Student: The target is a helix-turn-helix domain protein: MAEKEYEGIGYRMNRFRCNKRMTRTDLSNVTGIPVDKIISYERGLELPTELEMLKISIVLEVHWDDIIFPGGRPQYV

The starting nanobody, numbered sequentially, is: DVQLQASGGGSVQAGGSLRLSCVASQNTSSLYAIGWYRQVPGSQRERVALIFYSSRSYAGSVEGRFTISRDNAKNSIYLQMNNLKPEDSAVYYCRALNTDTYWGQGTQVTVSS

Modelled complex:
């Protein structure tokens, strides 16, 4: 589904949130971001602000760069 | 629609330095994020360095050796690559995001031992 070209960011936010077993409401409560904004970000309708992205990254325990751009195959082990 | 043009690649001996440039067709300050990727044949492109507002991120393999910078007056971003290693040999691409995602053409970096 291609609602907007932000789809990659919203998709990764959704996947990381679900990996933490958090609802959108859970994320909203911890970050202070309204649920309707979280929905809009995950649907690719708008982009998080700089501060919102940093809060989301901290709460989801991922680095913000992994949310913003899909990496290639990471170098590890 | 953003056009990105990367340059500055070339051949250098290990331990050497190169500076890559990427010129954007629109003001780089209006981009949500911009950065550099690299690709070795047979592999996926890997993220090298990224600018997000005042924040910067580097792949672990290049941290301390590479520096990303932005010159908004020239609508350009740069990748200063120091202490180059043969493992850094790749085609380097710049990438940008606003409402859409854009790739520049690649520039080849070859590091010989």
């Amino acid at each position: 589904m291609a609602e907007k070209e932000y789809e990659g960011i919203g998709y990764r936010m959704n996947r990381f949130r679900c990996n933490k077993r958090m609802t959108r409401t859970d994320l909203s409560n911890v970050t202070g971001i309204p649920v309707d904004k979280i929905i809009s970000y995950e649907r690719g309708l708008e982009l998080p602000t700089e501060l919102e992205m940093l809060k989301i990254s901290i709460v989801l325990e991922v680095h913000w760069d992994d949310i913003i751009f899909p990496g290639g195959r990471p170098q590890y082990v | 629609d953003v056009q990105l043009q990367a340059s500055g690649g070339g051949s250098v001996q290990a331990g050497g330095s190169l500076r890559l440039s990427c010129v954007a067709s629109q003001n780089t300050s209006s981009l949500y994020a911009i950065g550099w990727y690299r690709q070795v044949p047979g592999s996926q492109r890997e993220r090298v360095a990224l600018i997000f507002y005042s924040s910067r991120s580097y792949a672990g393999s290049v941290e301390g050796r590479f520096t990303i910078s932005r010159d908004n007056a020239k609508n350009s971003i740069y990748l200063q690559m120091n202490n180059l290693k043969p493992e850094d040999s790749a085609v380097y691409y710049c990438r940008a995001l606003n409402t859409d995602t854009y790739w520049g053409q690649g520039t080849q970096v070859t590091v010989s031992s």

All structures and binding changes here are computed predictions, not laboratory measurements.

Does Leu97Gln + Thr99Leu give this binder better affinity than the starting design has?

Tutor: Yes, far better predicted affinity, so both mutations carry forward. Binder Thr99 has no stable partner, whereas Leu99 lies against target Glu46 and Leu47, probably burying more nonpolar surface. Gln97 keeps target Ile9 and trades Phe69 for Ile68. Neither mutation can take sole credit.

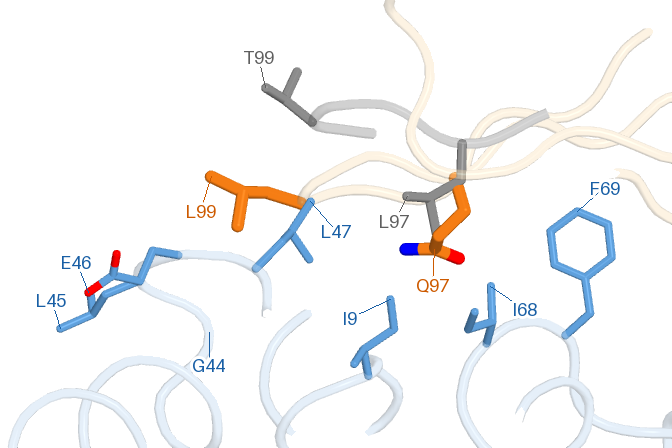
Leu97Gln + Thr99Leu, with old side chains gray, new ones orange, and target residues including Ile9, Glu46, Leu47 and Ile68 blue. In every panel, a dashed line is a polar contact in that particular model; the text follows the consensus of the predictions, so the two can differ.

Student: True or false: Tyr53Phe + Leu99Ser strengthens binding over the best design so far.

Tutor: False; predicted binding gets much weaker, and the pair is dropped. Phe53 still meets target Glu50, but small, polar Ser99 loses target Glu46 and Leu47, the likelier cause.

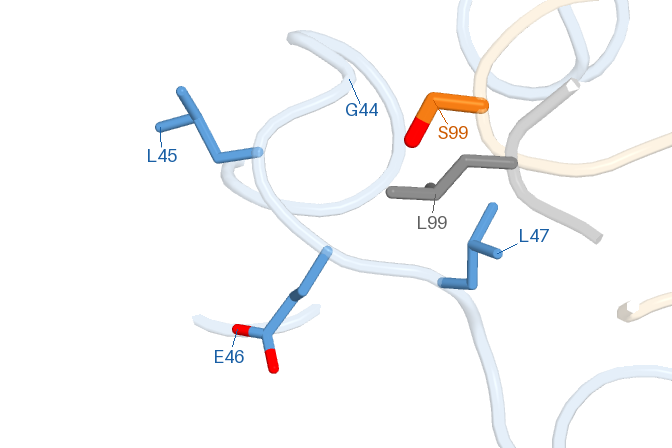
Leu99Ser beside target Glu46 and Leu47.

Student: Could Ser55Arg + Arg95Thr + Asn98Asp give the binder a tighter hold?

Tutor: Yes, a tighter modelled hold, and all three stay. Arg55 keeps serine's contact with target Trp64, adding Leu54 and a salt bridge to Glu50. Thr95 retains target Phe69 while removing a positive charge near target Arg12. Either charge change may help. Position 98 only grazes the target, before and after.

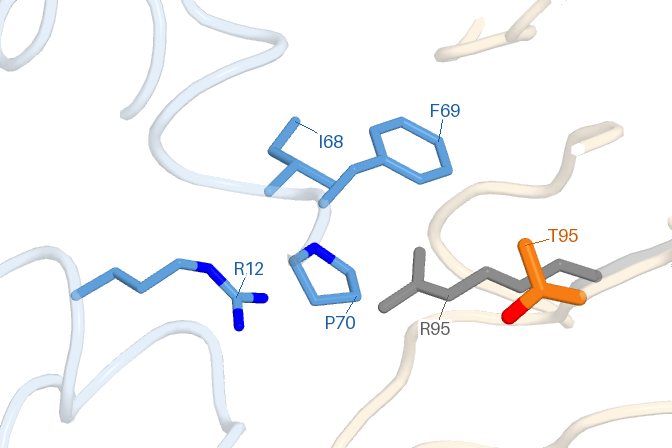
Arg95Thr near target Arg12, Phe69 and Pro70.

Student: Does Tyr32Val + Tyr53Arg + Arg55Val give better affinity than the best design so far?

Tutor: No, far poorer predicted affinity. Binder Tyr32 touches target Ile9, Leu47, Pro48, Met53 and Ile68 and hydrogen-bonds to Pro48's backbone; valine keeps only Leu47. Val55 loses the salt bridge, and the binder shifts. Arg53's new bonds to the target backbone apparently cannot compensate.

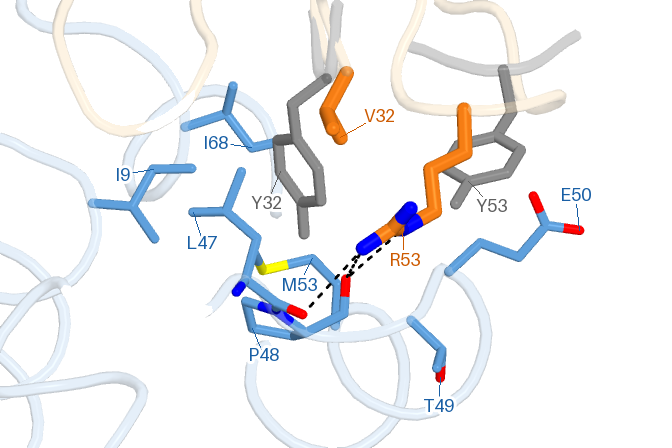
Tyr32Val + Tyr53Arg with target Ile9, Leu47, Pro48 and Glu50.

Student: True or false: Ala33Tyr + Leu99Phe + Asp100Trp strengthens binding.

Tutor: False; computed binding gets much weaker. Binder Ala33 rests on target Phe69, while Tyr33 takes over Tyr32's contacts with target Ile9 and the Pro48 backbone. That displacement may outweigh Phe99 reaching target Gly44 and Leu45, and Trp100 reaching target Lys4 and Tyr6.

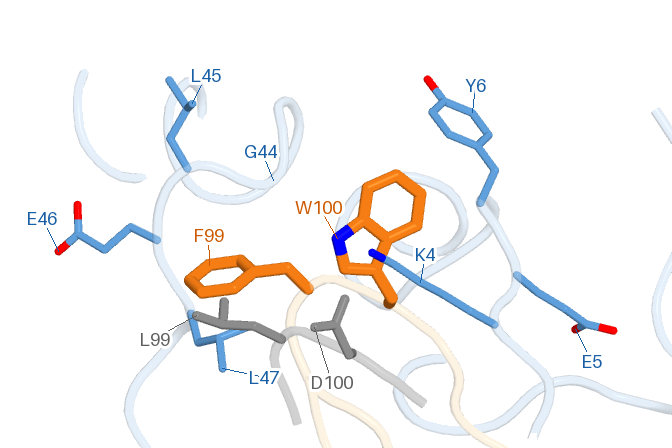
Leu99Phe + Asp100Trp with target Lys4, Tyr6 and Gly44 through Leu47.

Student: Could Tyr32Ala + Gly35Met + Thr101His tighten the hold?

Tutor: No, a far looser hold is predicted, with no reliable placement of the binder, so the new contacts are unknown. Losing Tyr32's ring is a plausible cause, as is crowding where Gly35 skims target Phe69.

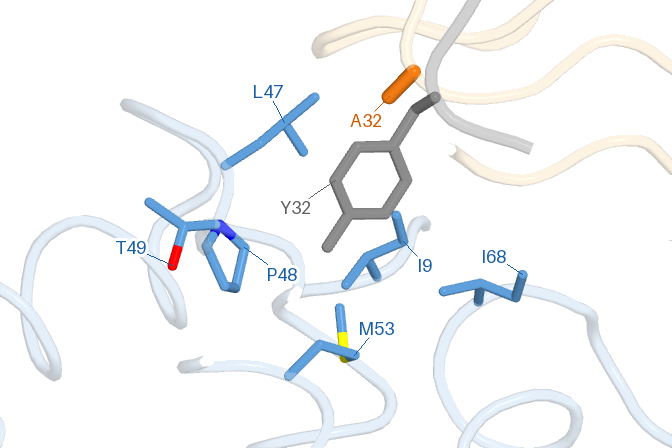
Tyr32Ala with target Ile9, Leu47, Pro48 and Ile68.

Student: Does Phe52Met + Asp100Asn give better affinity?

Tutor: No, poorer predicted affinity. Met52 keeps target Trp64 and Ile68 but exchanges Glu50 and Met53 for Asp65 and Phe69. Asn100 reaches target Lys4, yet the binder moves and its Arg47 loses the salt bridge to target Asp65. The rigid ring may seat it better than flexible methionine.

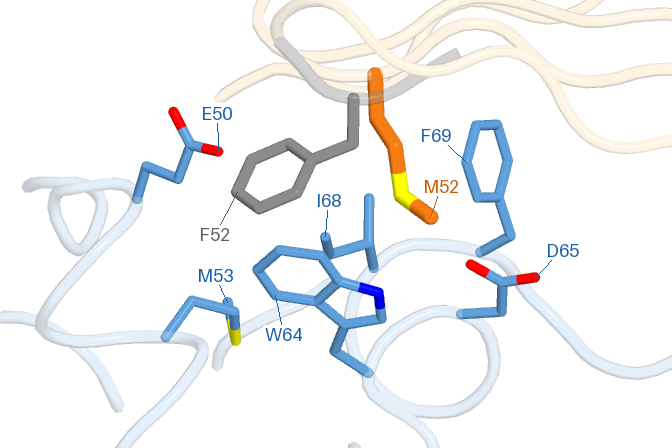
Phe52Met among target Glu50, Met53, Trp64 and Ile68.

Student: True or false: Tyr53Ser + Arg56Thr strengthens binding.

Tutor: False; predicted binding is essentially unchanged, so neither is kept. Ser53 stays against target Glu50 and adds a hydrogen bond, suggesting the ring is dispensable. Either residue at 56 merely brushes target Trp64.

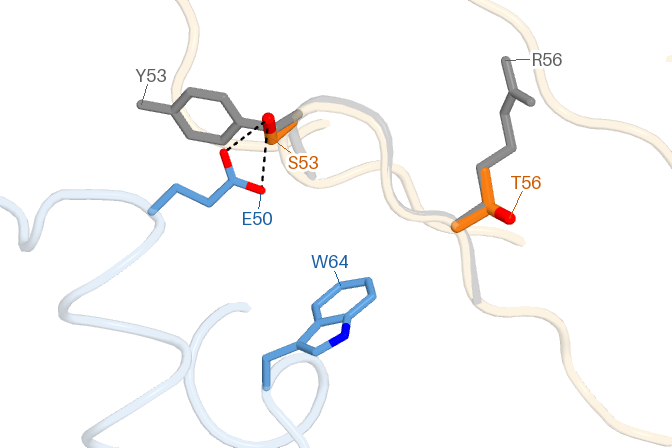
Tyr53Ser + Arg56Thr beside target Glu50 and Trp64.

Student: Could Tyr53His + Arg56Val give a tighter hold?

Tutor: No, the modelled hold stays similar. Histidine meets target Glu50 as tyrosine does, and Val56, like arginine, hardly reaches target Trp64.

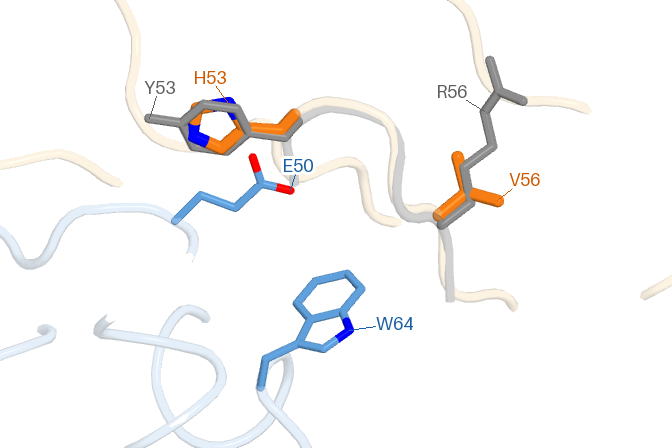
Tyr53His + Arg56Val beside target Glu50 and Trp64.

Student: Does Tyr32Gln + Gly35Met + Ser57Met give better affinity?

Tutor: No, far poorer computed affinity, and the complex is too uncertain to read. The mutations remove Tyr32's ring and Ser57's hydrogen bond to target Asp65, and add bulk at binder position 35. Any of these could be responsible.

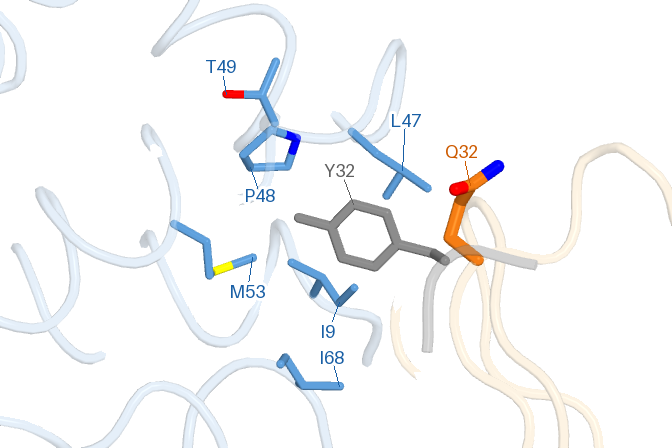
Tyr32Gln with target Ile9, Leu47, Pro48 and Ile68.

Student: True or false: Ile34Met + Thr101Ser strengthens binding.

Tutor: True, predicted binding improves, and both join the best design so far. The contacts don't explain why: before and after, position 34 only grazes target Phe69, and 101 has no lasting partner.

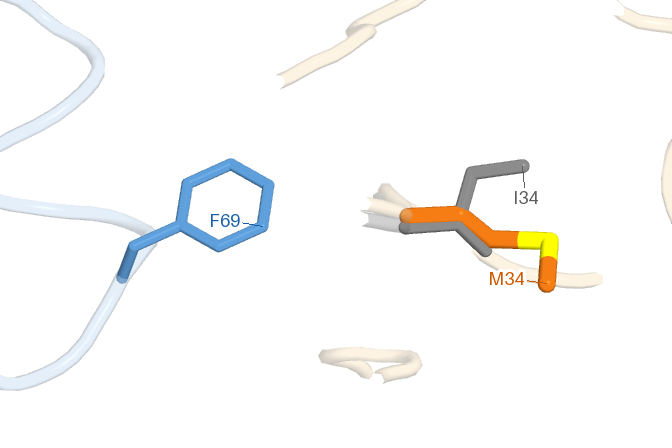
Ile34Met near target Phe69.

Student: Could Tyr53His + Leu99Ile tighten the hold?

Tutor: No, the predicted hold stays similar, and neither is adopted. His53 preserves the contact with target Glu50, and Ile99 those with target Glu46 and Leu47, as suits a hydrophobic side chain of leucine's size.

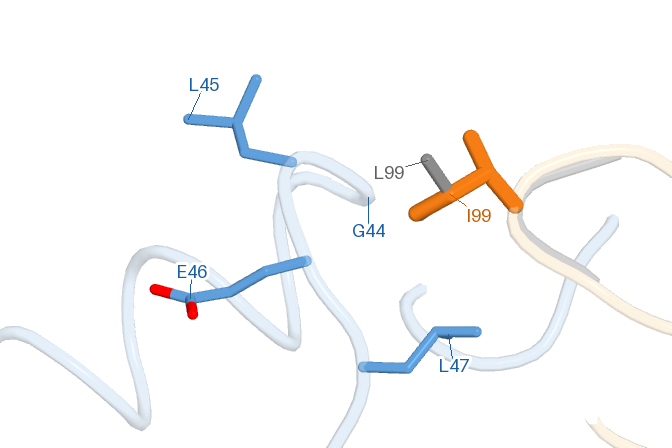
Leu99Ile beside target Glu46 and Leu47.

Student: Does Gly35Asn + Arg55Gln give better affinity than the best design so far?

Tutor: No, far poorer predicted affinity. Gln55 keeps target Leu54 and Trp64, but the salt bridge to Glu50 becomes a hydrogen bond. Asn35 presses against target Phe69, which binder Thr95 loses. Lost charge pairing, crowding or both may be to blame.

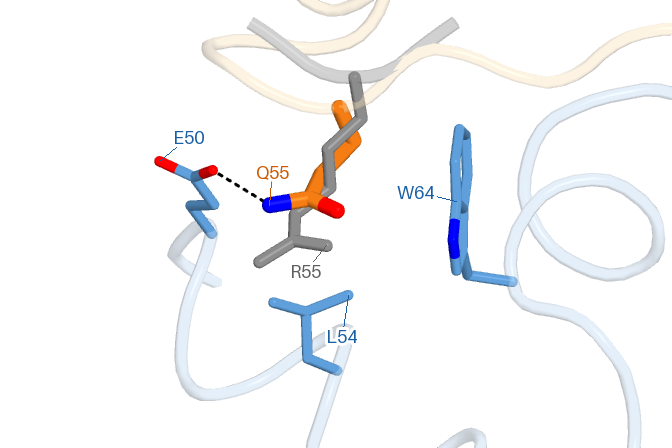
Arg55Gln with target Glu50, Leu54 and Trp64.

Student: True or false: Gln97Tyr + Asp98Phe + Leu99His strengthens binding.

Tutor: False; modelled binding gets weaker. Tyr97 gives up target Pro70 but spreads over Gly8, Ile9, Leu47 and Ile68, bonding to Ile9's backbone. However, the binder shifts, and neither Phe98 nor His99 settles on the target. Losing Leu99's contacts may outweigh the gains.

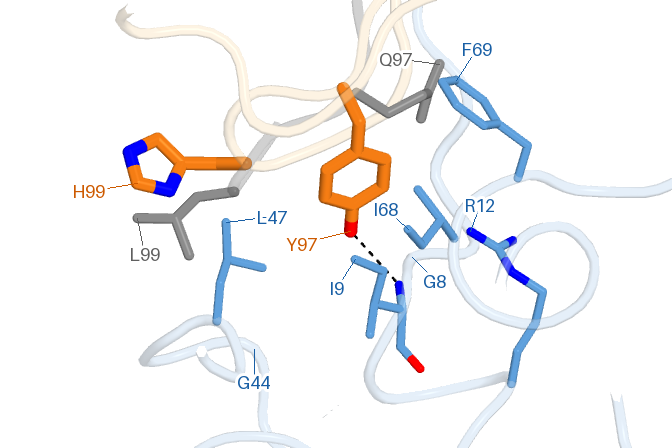
Gln97Tyr + Leu99His with target Gly8, Ile9, Leu47 and Phe69.

Student: Could Gln97Leu + Leu99Arg give a tighter hold?

Tutor: No, a looser hold is expected. Leu97 keeps target Phe69 but loses Pro70. Arg99 keeps target Leu47 but loses Glu46 despite their opposite charges, so this spot seems to reward fit over charge.

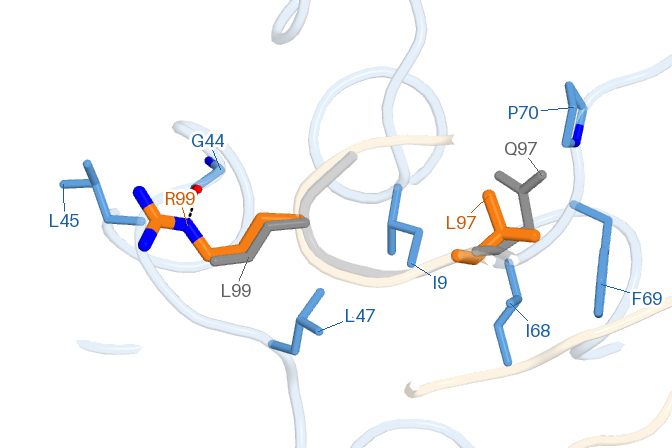
Gln97Leu + Leu99Arg with target Leu47, Phe69 and Pro70.

Student: Does Ala33Tyr + Arg56Phe + Leu99Tyr give better affinity?

Tutor: No, far poorer predicted affinity. Tyr99 gains target Gly44 and Leu45 but loses Leu47, while Phe56 stays peripheral. The binder moves, and Tyr33 takes Tyr32's place at target Ile9, Leu47 and Pro48, again suggesting that bulk at 33 is disruptive.

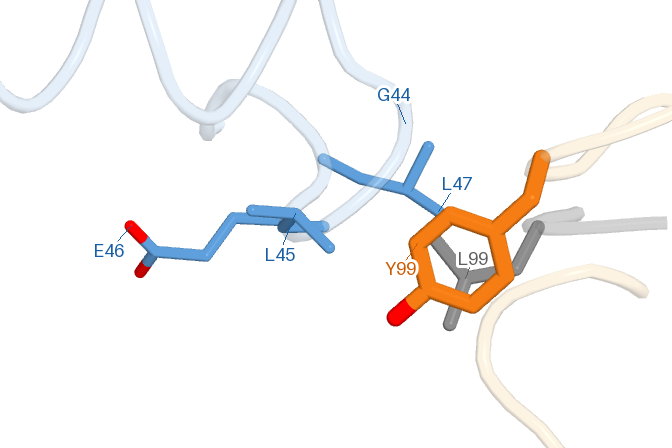
Leu99Tyr beside target Gly44 through Leu47.

Student: True or false: Tyr53Lys + Arg56Tyr strengthens binding.

Tutor: False; computed binding is essentially unchanged. Lys53 touches target Glu50 as tyrosine does, without forming a salt bridge, and position 56 still only skims target Trp64.

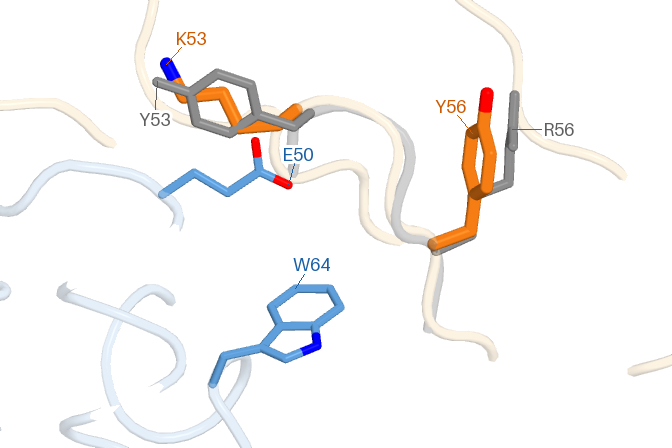
Tyr53Lys + Arg56Tyr beside target Glu50 and Trp64.

Student: Could Ala33Ile + Ile51Leu tighten the hold?

Tutor: No, a far looser predicted hold. Position 51 remains marginal, and Ile33 adds target Met53 to Phe69. But the binder shifts, and its Tyr32 loses target Ile9, Leu47 and the Pro48 hydrogen bond. As in the Ala33Tyr rounds, a larger neighbor appears to dislodge Tyr32.

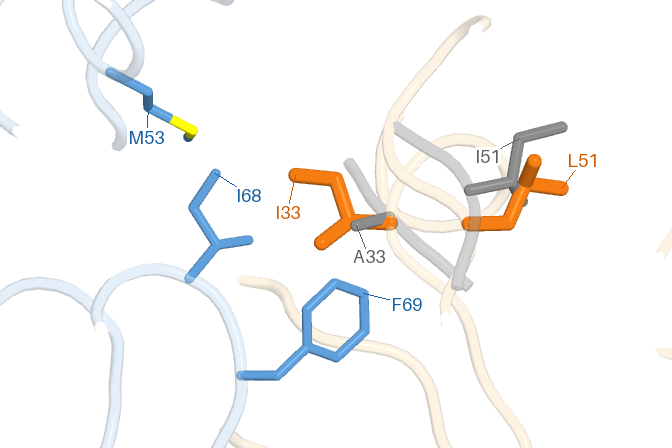
Ala33Ile + Ile51Leu with target Met53, Ile68 and Phe69.

Student: Which design is best overall?

Tutor: The one carrying Ile34Met + Ser55Arg + Arg95Thr + Leu97Gln + Asn98Asp + Thr99Leu + Thr101Ser. It is predicted to bind far better than the start, with a confidently modelled interface: DVQLQASGGGSVQAGGSLRLSCVASQNTSSLYAMGWYRQVPGSQRERVALIFYSRRSYAGSVEGRFTISRDNAKNSIYLQMNNLKPEDSAVYYCTAQDLDSYWGQGTQVTVSS

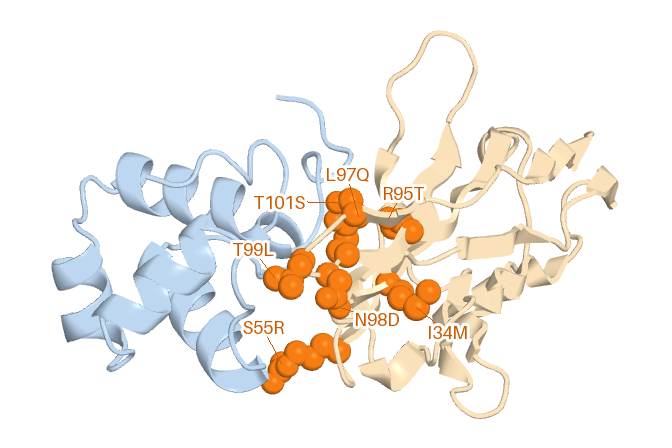
The final complex, with the target pale blue, the binder pale orange and side chains that differ from the start as orange spheres.

Student: What does this target want from a binder?

Tutor: The predictions favor aromatic rings on its hydrophobic surface: binder Tyr32 against target Ile9, Leu47 and Ile68, bonded to Pro48's backbone, and binder Phe52 against target Met53 and Trp64. They also favor leucine or isoleucine at 99, against target Glu46 and Leu47.

The target's acids suit positive or polar partners: binder Arg55 for Glu50, binder Arg47 for Asp65 and Asp66, and binder Ser57 for Asp65. Uncharged Thr95 and Gln97 on the binder fit around target Phe69, near the positive Arg12. Binder positions 53 and 56 tolerate varied side chains.

Since every round combines mutations, individual effects are inferences. Still, the predictions argue against replacing the binder's Tyr32 or Phe52, enlarging its Ala33 or Gly35, removing Arg55's charge, or putting polar or aromatic side chains at 99.